Engineer: The target is a bacterial nucleotidyltransferase family protein: MKTNHIKVKLPKQKIADFCRRHHIRKLAVFGSALREDFRPDSDLDVLVEFEPGRTPGLAFFGMEQELSELLGRKVDLNTPQFLSSYFRDQVLAEAEVQYAEP

The starting nanobody, numbered sequentially along its chain, is: QVQLVESGGGLVQAGGSLRLSCAASGNVSVIRAVGWYRQTPGSQRELVATIIYDDDNDAGNTNYVDSVKGRFTISGDNAKNTVYLQMSSLKPEDTAVYYCNLKLAFDEDSSRTRYWGQGTQVTVSS

Backbone model:
Amino acid sequence: MKTNHIKVKLPKQKIADFCRRHHIRKLAVFGSALREDFRPDSDLDVLVEFEPGRTPGLAFFGMEQELSELLGRKVDLNTPQFLSSYFRDQVLAEAEVQYAEP
Amino acid sequence: QVQLVESGGGLVQAGGSLRLSCAASGNVSVIRAVGWYRQTPGSQRELVATIIYDDDNDAGNTNYVDSVKGRFTISGDNAKNTVYLQMSSLKPEDTAVYYCNLKLAFDEDSSRTRYWGQGTQVTVSS
């Protein structure tokens, strides 16, 4: 049985508010933040899935900066389509969910 | 690593047209999103136009802010790692430094997926 855990504490309520404002149904963390090689200056790799029928559009570019400010750390914001197809399934399986719609 | 170089800026009369180019070089993977931004002195960069690609749509999904809609057209040529902003019906308020921003596909070796160019000046005189 594999236990995933984040190497950084995240503000769950602020994340939930952010997701509701931007029509995000699921937000998860992946990449080095789940591993022992995570550093204080590492970017935080974040995966978001939008509500059905929502195109990221103009808002996507502003969300990365907004989330970075909210979390106090540079965020590398991604959707499943932004993941290399070679690694997509692995990332989706290993990502640690921080917010999901009920 | 990736470098972006914008070109095509200059001085133009109101009502005129310019075409900006943004060429990416280096270890360029798959481009997943493109943004053109502009900035005036003392202000933050503001997004003006985007393309977001998915796996099945070579043309991408384009979006524009209201102030440029119908006047600016964003496009890309992923085979050449180059993106464009066609600007027409230019107004003095379009005067700014224009920057391109690329978001590349995340893969196992990615330490950074977002890159900025150095900017190109556009000046629209009345």

Analyst: All structures and binding outcomes here are computed, and none has been tested experimentally.

Engineer: Would swapping the starting design for the Y53R+S111Y variant improve our hit?

Analyst: No, it's a predicted setback. In the binder's CDR2, Y53 grazes target F82, and arginine loses even that. CDR3 position 111 makes no lasting contact with either side chain. So little changes that the contacts hardly explain the drop. The starting design remains the incumbent.

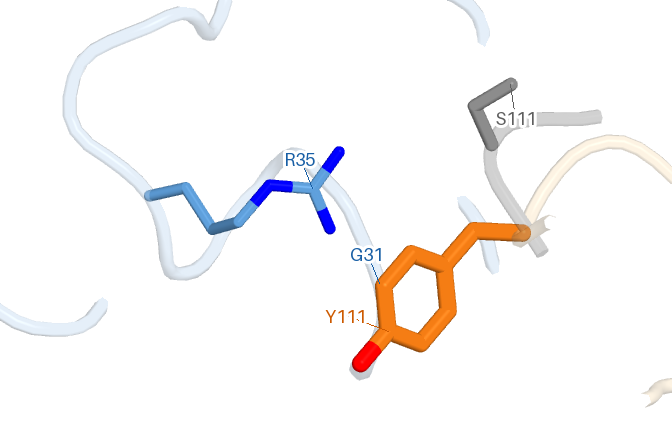
S111Y near target G31 and R35, with the old side chain gray, the new one orange and target residues blue. These views use one predicted model apiece and draw its polar contacts as dashes; the description keeps to bonds found in a majority of the models.

Engineer: Should I prioritize R32S+F106Y when choosing binders to make?

Analyst: No, predicted binding falls. In CDR1, serine still lies against target F82, but its hydrogen bond goes to the backbone of F82, where arginine reached that of Q81. In CDR3, Y106 keeps the phenylalanine's contacts and adds target V91. Neither change is obviously harmful, and the blame can't be divided.

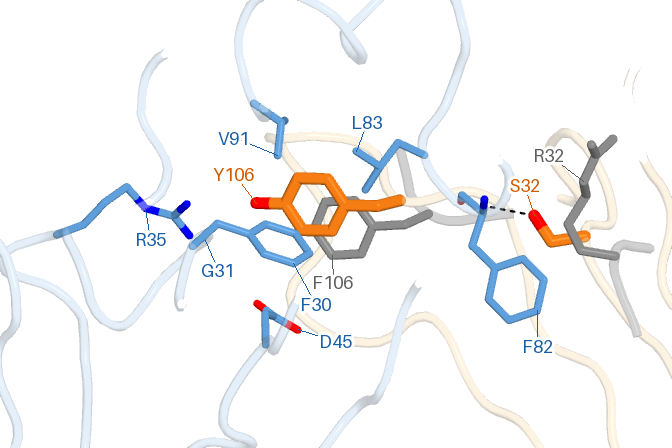
R32S+F106Y with target F30, F82, L83 and V91.

Engineer: What is the expected outcome of Y53E+R114M?

Analyst: Binding is likely impaired. Position 53 still only brushes target F82. In CDR3, methionine rests against target E64 but cannot keep arginine's salt bridge to it. Binder D55 also loses its salt bridge to target R88, so weaker charge pairing is a plausible cause.

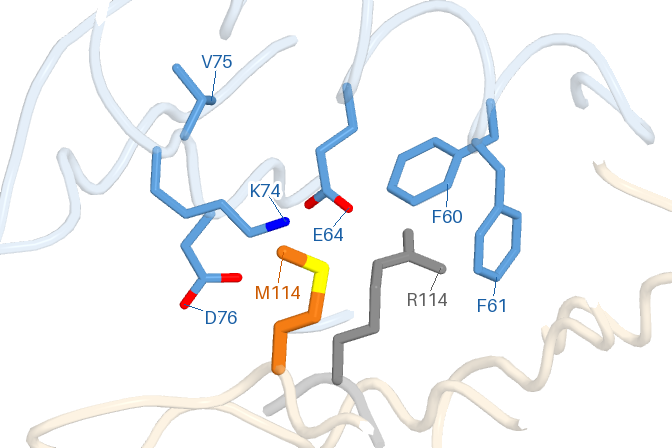
R114M near target F60, F61 and E64.

Engineer: True or false: Y53W+D54Y would cost the binder some binding.

Analyst: False; it gains predicted binding and becomes the incumbent. W53 stays peripheral. At neighbouring position 54, aspartate only skimmed target Q81, whereas tyrosine nestles against T55, P56 and T79 and hydrogen-bonds to the P56 backbone. A ring with a polar tip seems to suit this loop surface, offsetting the loss of binder D55's salt bridge, though neither substitution is assessed alone.

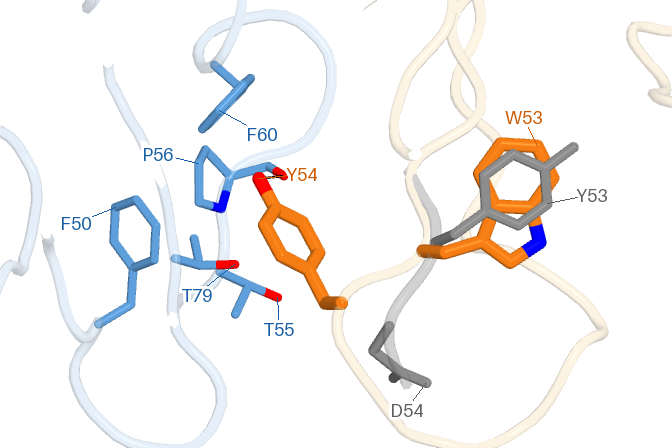
Y53W+D54Y beside target F50, T55, P56 and T79.

Engineer: How would Y54D+A105P change engagement with the target?

Analyst: It weakens engagement sharply in the prediction. Restoring aspartate gives up all of the tyrosine's contacts. In CDR3, A105 had slight contact with target F82, while proline sits against S84. Proline also restricts the backbone, which may matter because adjacent binder residue 106 forms backbone hydrogen bonds with target F82 and S84.

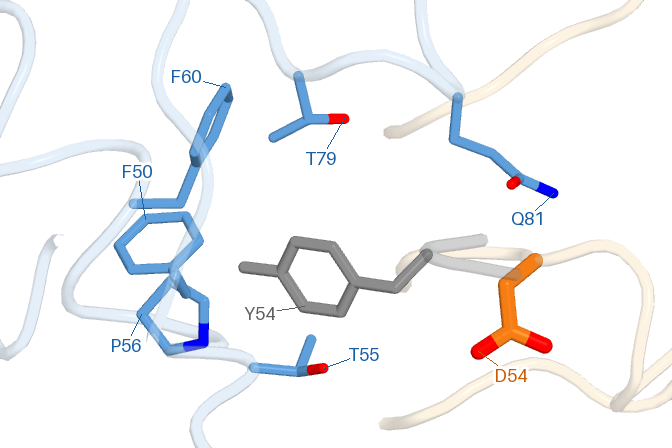
Y54D near target T55, P56, T79 and Q81.

Engineer: Would replacing the incumbent with W53T+F106L be an improvement?

Analyst: No, a modelled setback. T53 has little contact, like the tryptophan. L106 keeps the backbone bonds and the packing with target F30, L83 and F87, but no longer reaches D45. Binder K103 also loses a hydrogen bond to the target's L77 backbone. Leucine may fill the site less well, but W53T could contribute too.

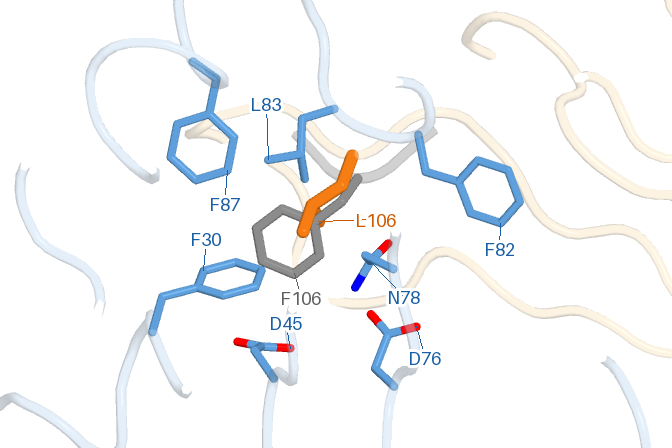
F106L among target F30, D45, L83 and F87.

Engineer: Should I prioritize Y54D+D107N?

Analyst: No, deprioritize it; expected binding falls. In CDR3, N107 sits more firmly against target F87 than aspartate did. But D54 meets only target Q81, abandoning the T55, P56 and T79 patch. That again suggests the tyrosine matters.

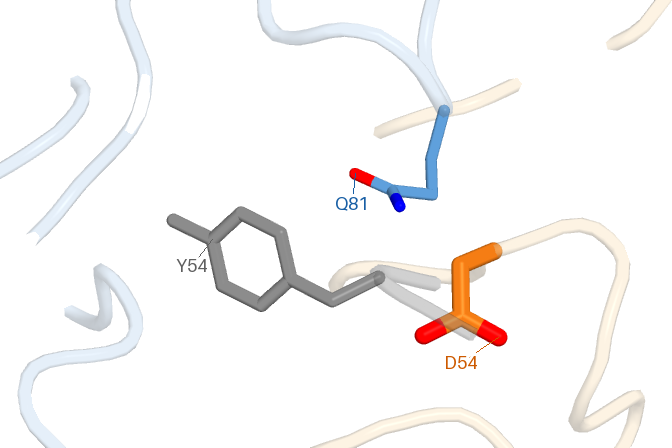
Y54D beside target Q81.

Engineer: Give me the expected outcome of A33S+T113H.

Analyst: Likely impaired relative to the incumbent. In CDR1, A33 lies against target F61, and the more polar serine scarcely meets that ring. In CDR3, histidine loses threonine's hydrogen bond to target D76 and finds no stable partner. Either loss could be responsible.

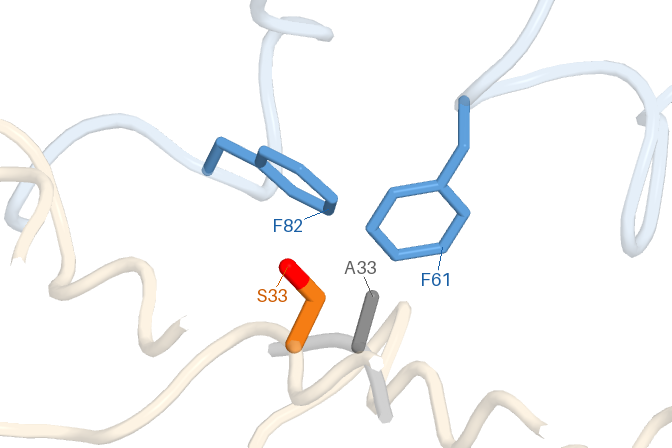
A33S near target F61 and F82.

Engineer: True or false: F106K would cost some binding.

Analyst: False; computed binding rises, and this is the new incumbent. Lysine keeps the backbone bonds, and its long hydrocarbon stem still lies along target F30, L83 and F87. Its charged tip adds salt bridges to target D45 and D76. This substitution stands alone, so it earns the credit, probably because it serves both the hydrophobic wall and the acids beside it.

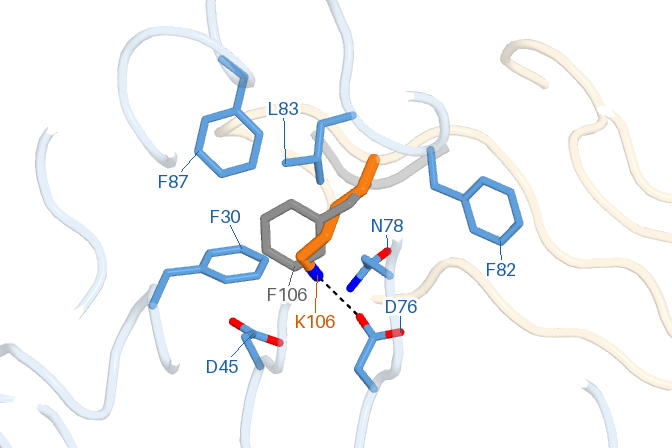
F106K with target F30, D45, D76, L83 and F87.

Engineer: How would D55K+R112N change engagement?

Analyst: Predicted engagement is essentially unchanged, so the incumbent stays. CDR2 position 55 only grazes target Q81 with either charge, and CDR3 position 112 has no persistent partner before or after. Charge appears to matter little at these margins.

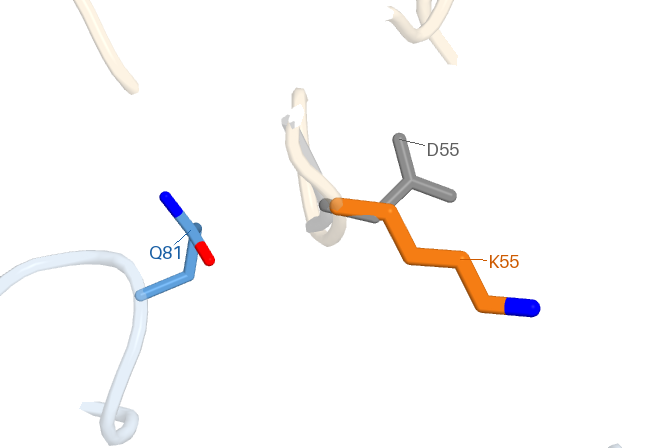
D55K beside target Q81.

Engineer: Would swapping in D107S improve our hit?

Analyst: No, it's a lateral change in the model, and we don't keep it. Both side chains just skim target S84 and F87. Binder K103 trades a hydrogen bond with target N78 for bonds to E64 and the L77 backbone, with no evident net benefit.

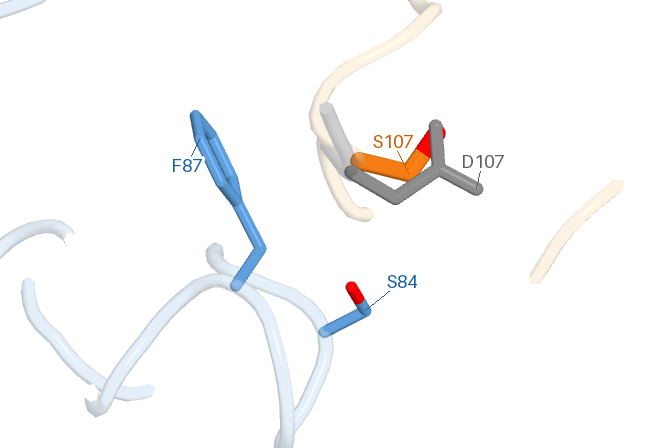
D107S near target S84 and F87.

Engineer: Should E108G+R114W be a priority to make?

Analyst: Yes, predicted binding rises, making it the incumbent. In CDR3, glycine gives up most of glutamate's contact with target F87. W114 replaces the salt bridge to target E64 with a hydrogen bond and settles against F60 and F61. Unlike the earlier methionine, tryptophan offers both a broad ring and a donor for this helix. That may explain the gain, although glycine could help by letting the loop adjust: binder D109 now reaches target G31.

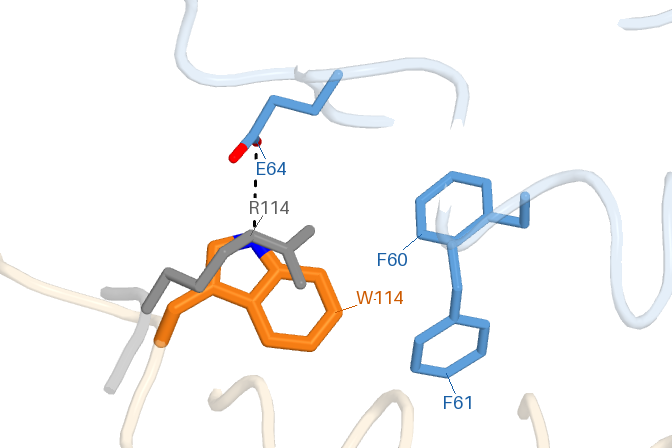
R114W against target F60, F61 and E64.

Engineer: What outcome is expected for Y54S+D109Q?

Analyst: Binding is likely impaired. Y54 by now also covers target F50 and F82, and serine loses the whole patch, merely brushing Q81. In CDR3, Q109 escapes aspartate's proximity to target D45 and adds contact with F87, but its salt bridge to R35 becomes a hydrogen bond. Both substitutions sacrifice something.

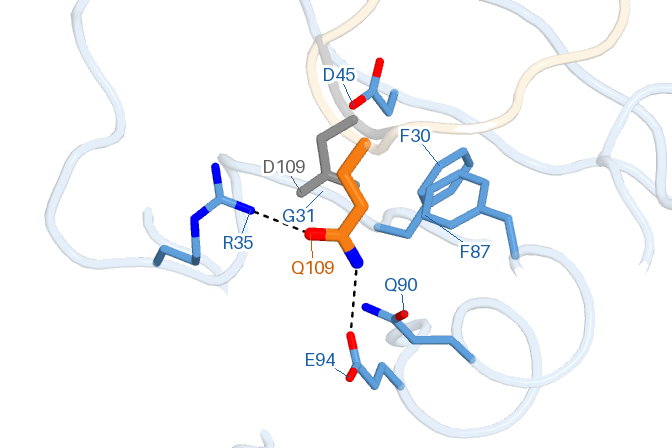
D109Q near target G31, R35, D45 and F87.

Engineer: True or false: V34A+D58P would cost some binding.

Analyst: False; it gains modelled binding and takes over as incumbent. CDR1 position 34 grazes target F61 either way, and CDR2 position 58 has no regular contact. Elsewhere, binder D55 gains a backbone hydrogen bond to target Q81, and binder R32 is no longer close to the like-charged target R88. Proline might steady CDR2, but the direct contacts don't explain the gain.

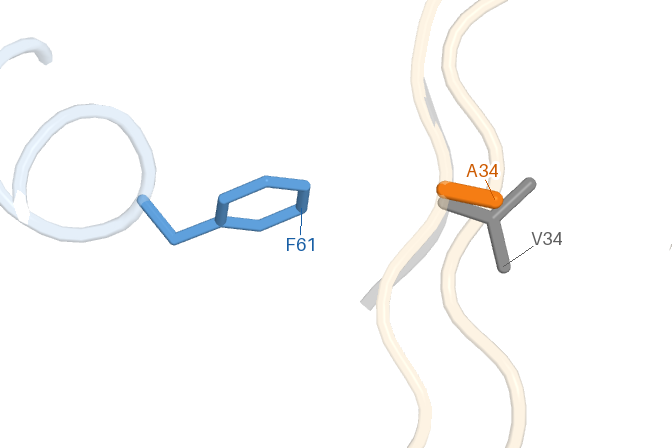
V34A near target F61.

Engineer: How would T50V+S111Q change engagement?

Analyst: It leaves computed engagement about the same. In CDR2, valine keeps threonine's packing with target L58 and F61 and adds G57. Q111 just reaches target D76, where serine had no partner. The extra contacts bring no clear advantage, so the incumbent stands.

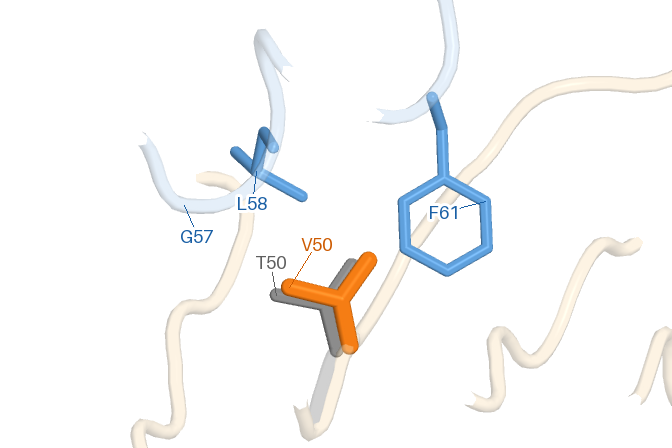
T50V against target G57, L58 and F61.

Engineer: Would replacing the incumbent with D55H+A105T be an improvement?

Analyst: No, it's a large predicted setback. The incumbent has D55's backbone bond to target Q81 and A105 lightly touching F82 and S84. This variant has no reliably predicted binding mode, so its contacts can't be read. Both variants that replace A105 fare very badly, hinting that little room exists there, but each carries a second substitution.

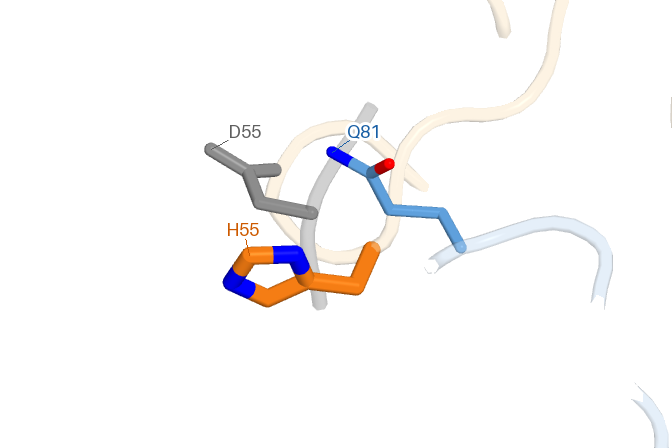
D55H near target Q81.

Engineer: Which design comes out best overall?

Analyst: The one carrying V34A+Y53W+D54Y+D58P+F106K+E108G+R114W. Its predicted binding is far better than the start's, with a confidently modelled interface: QVQLVESGGGLVQAGGSLRLSCAASGNVSVIRAAGWYRQTPGSQRELVATIIWYDDNPAGNTNYVDSVKGRFTISGDNAKNTVYLQMSSLKPEDTAVYYCNLKLAKDGDSSRTWYWGQGTQVTVSS

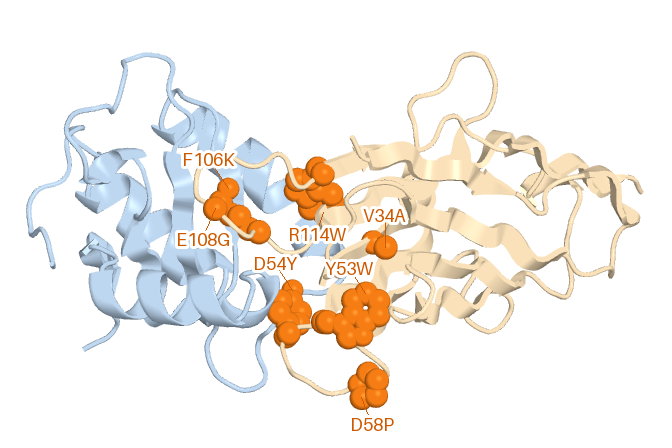
The final complex, with the target pale blue, the binder pale orange and side chains that differ from the start as orange spheres.

Engineer: What does this target want from a binder?

Analyst: The predictions favor side chains that combine packing with a well-placed polar group. The clearest case is lysine at binder 106, lying along target F30, L83 and F87 while pairing with D45 and D76. They also favor tyrosine at 54 for the patch around target P56, and tryptophan at 114 for target F61 and E64, though these arrive with partner substitutions.

Around them, binder L47, T50 and I52 supply compact, largely nonpolar surfaces for target L58, F60, F61 and F82. Binder R32 covers target Q81 and F82, while binder K103 and D109 pair with target D76 and R35, respectively.

The predictions argue against small polar residues at 54 and, more tentatively, against replacing A105 or putting methionine at 114. Changing charge at the fringe, as at 107 or 112, shows no predicted benefit.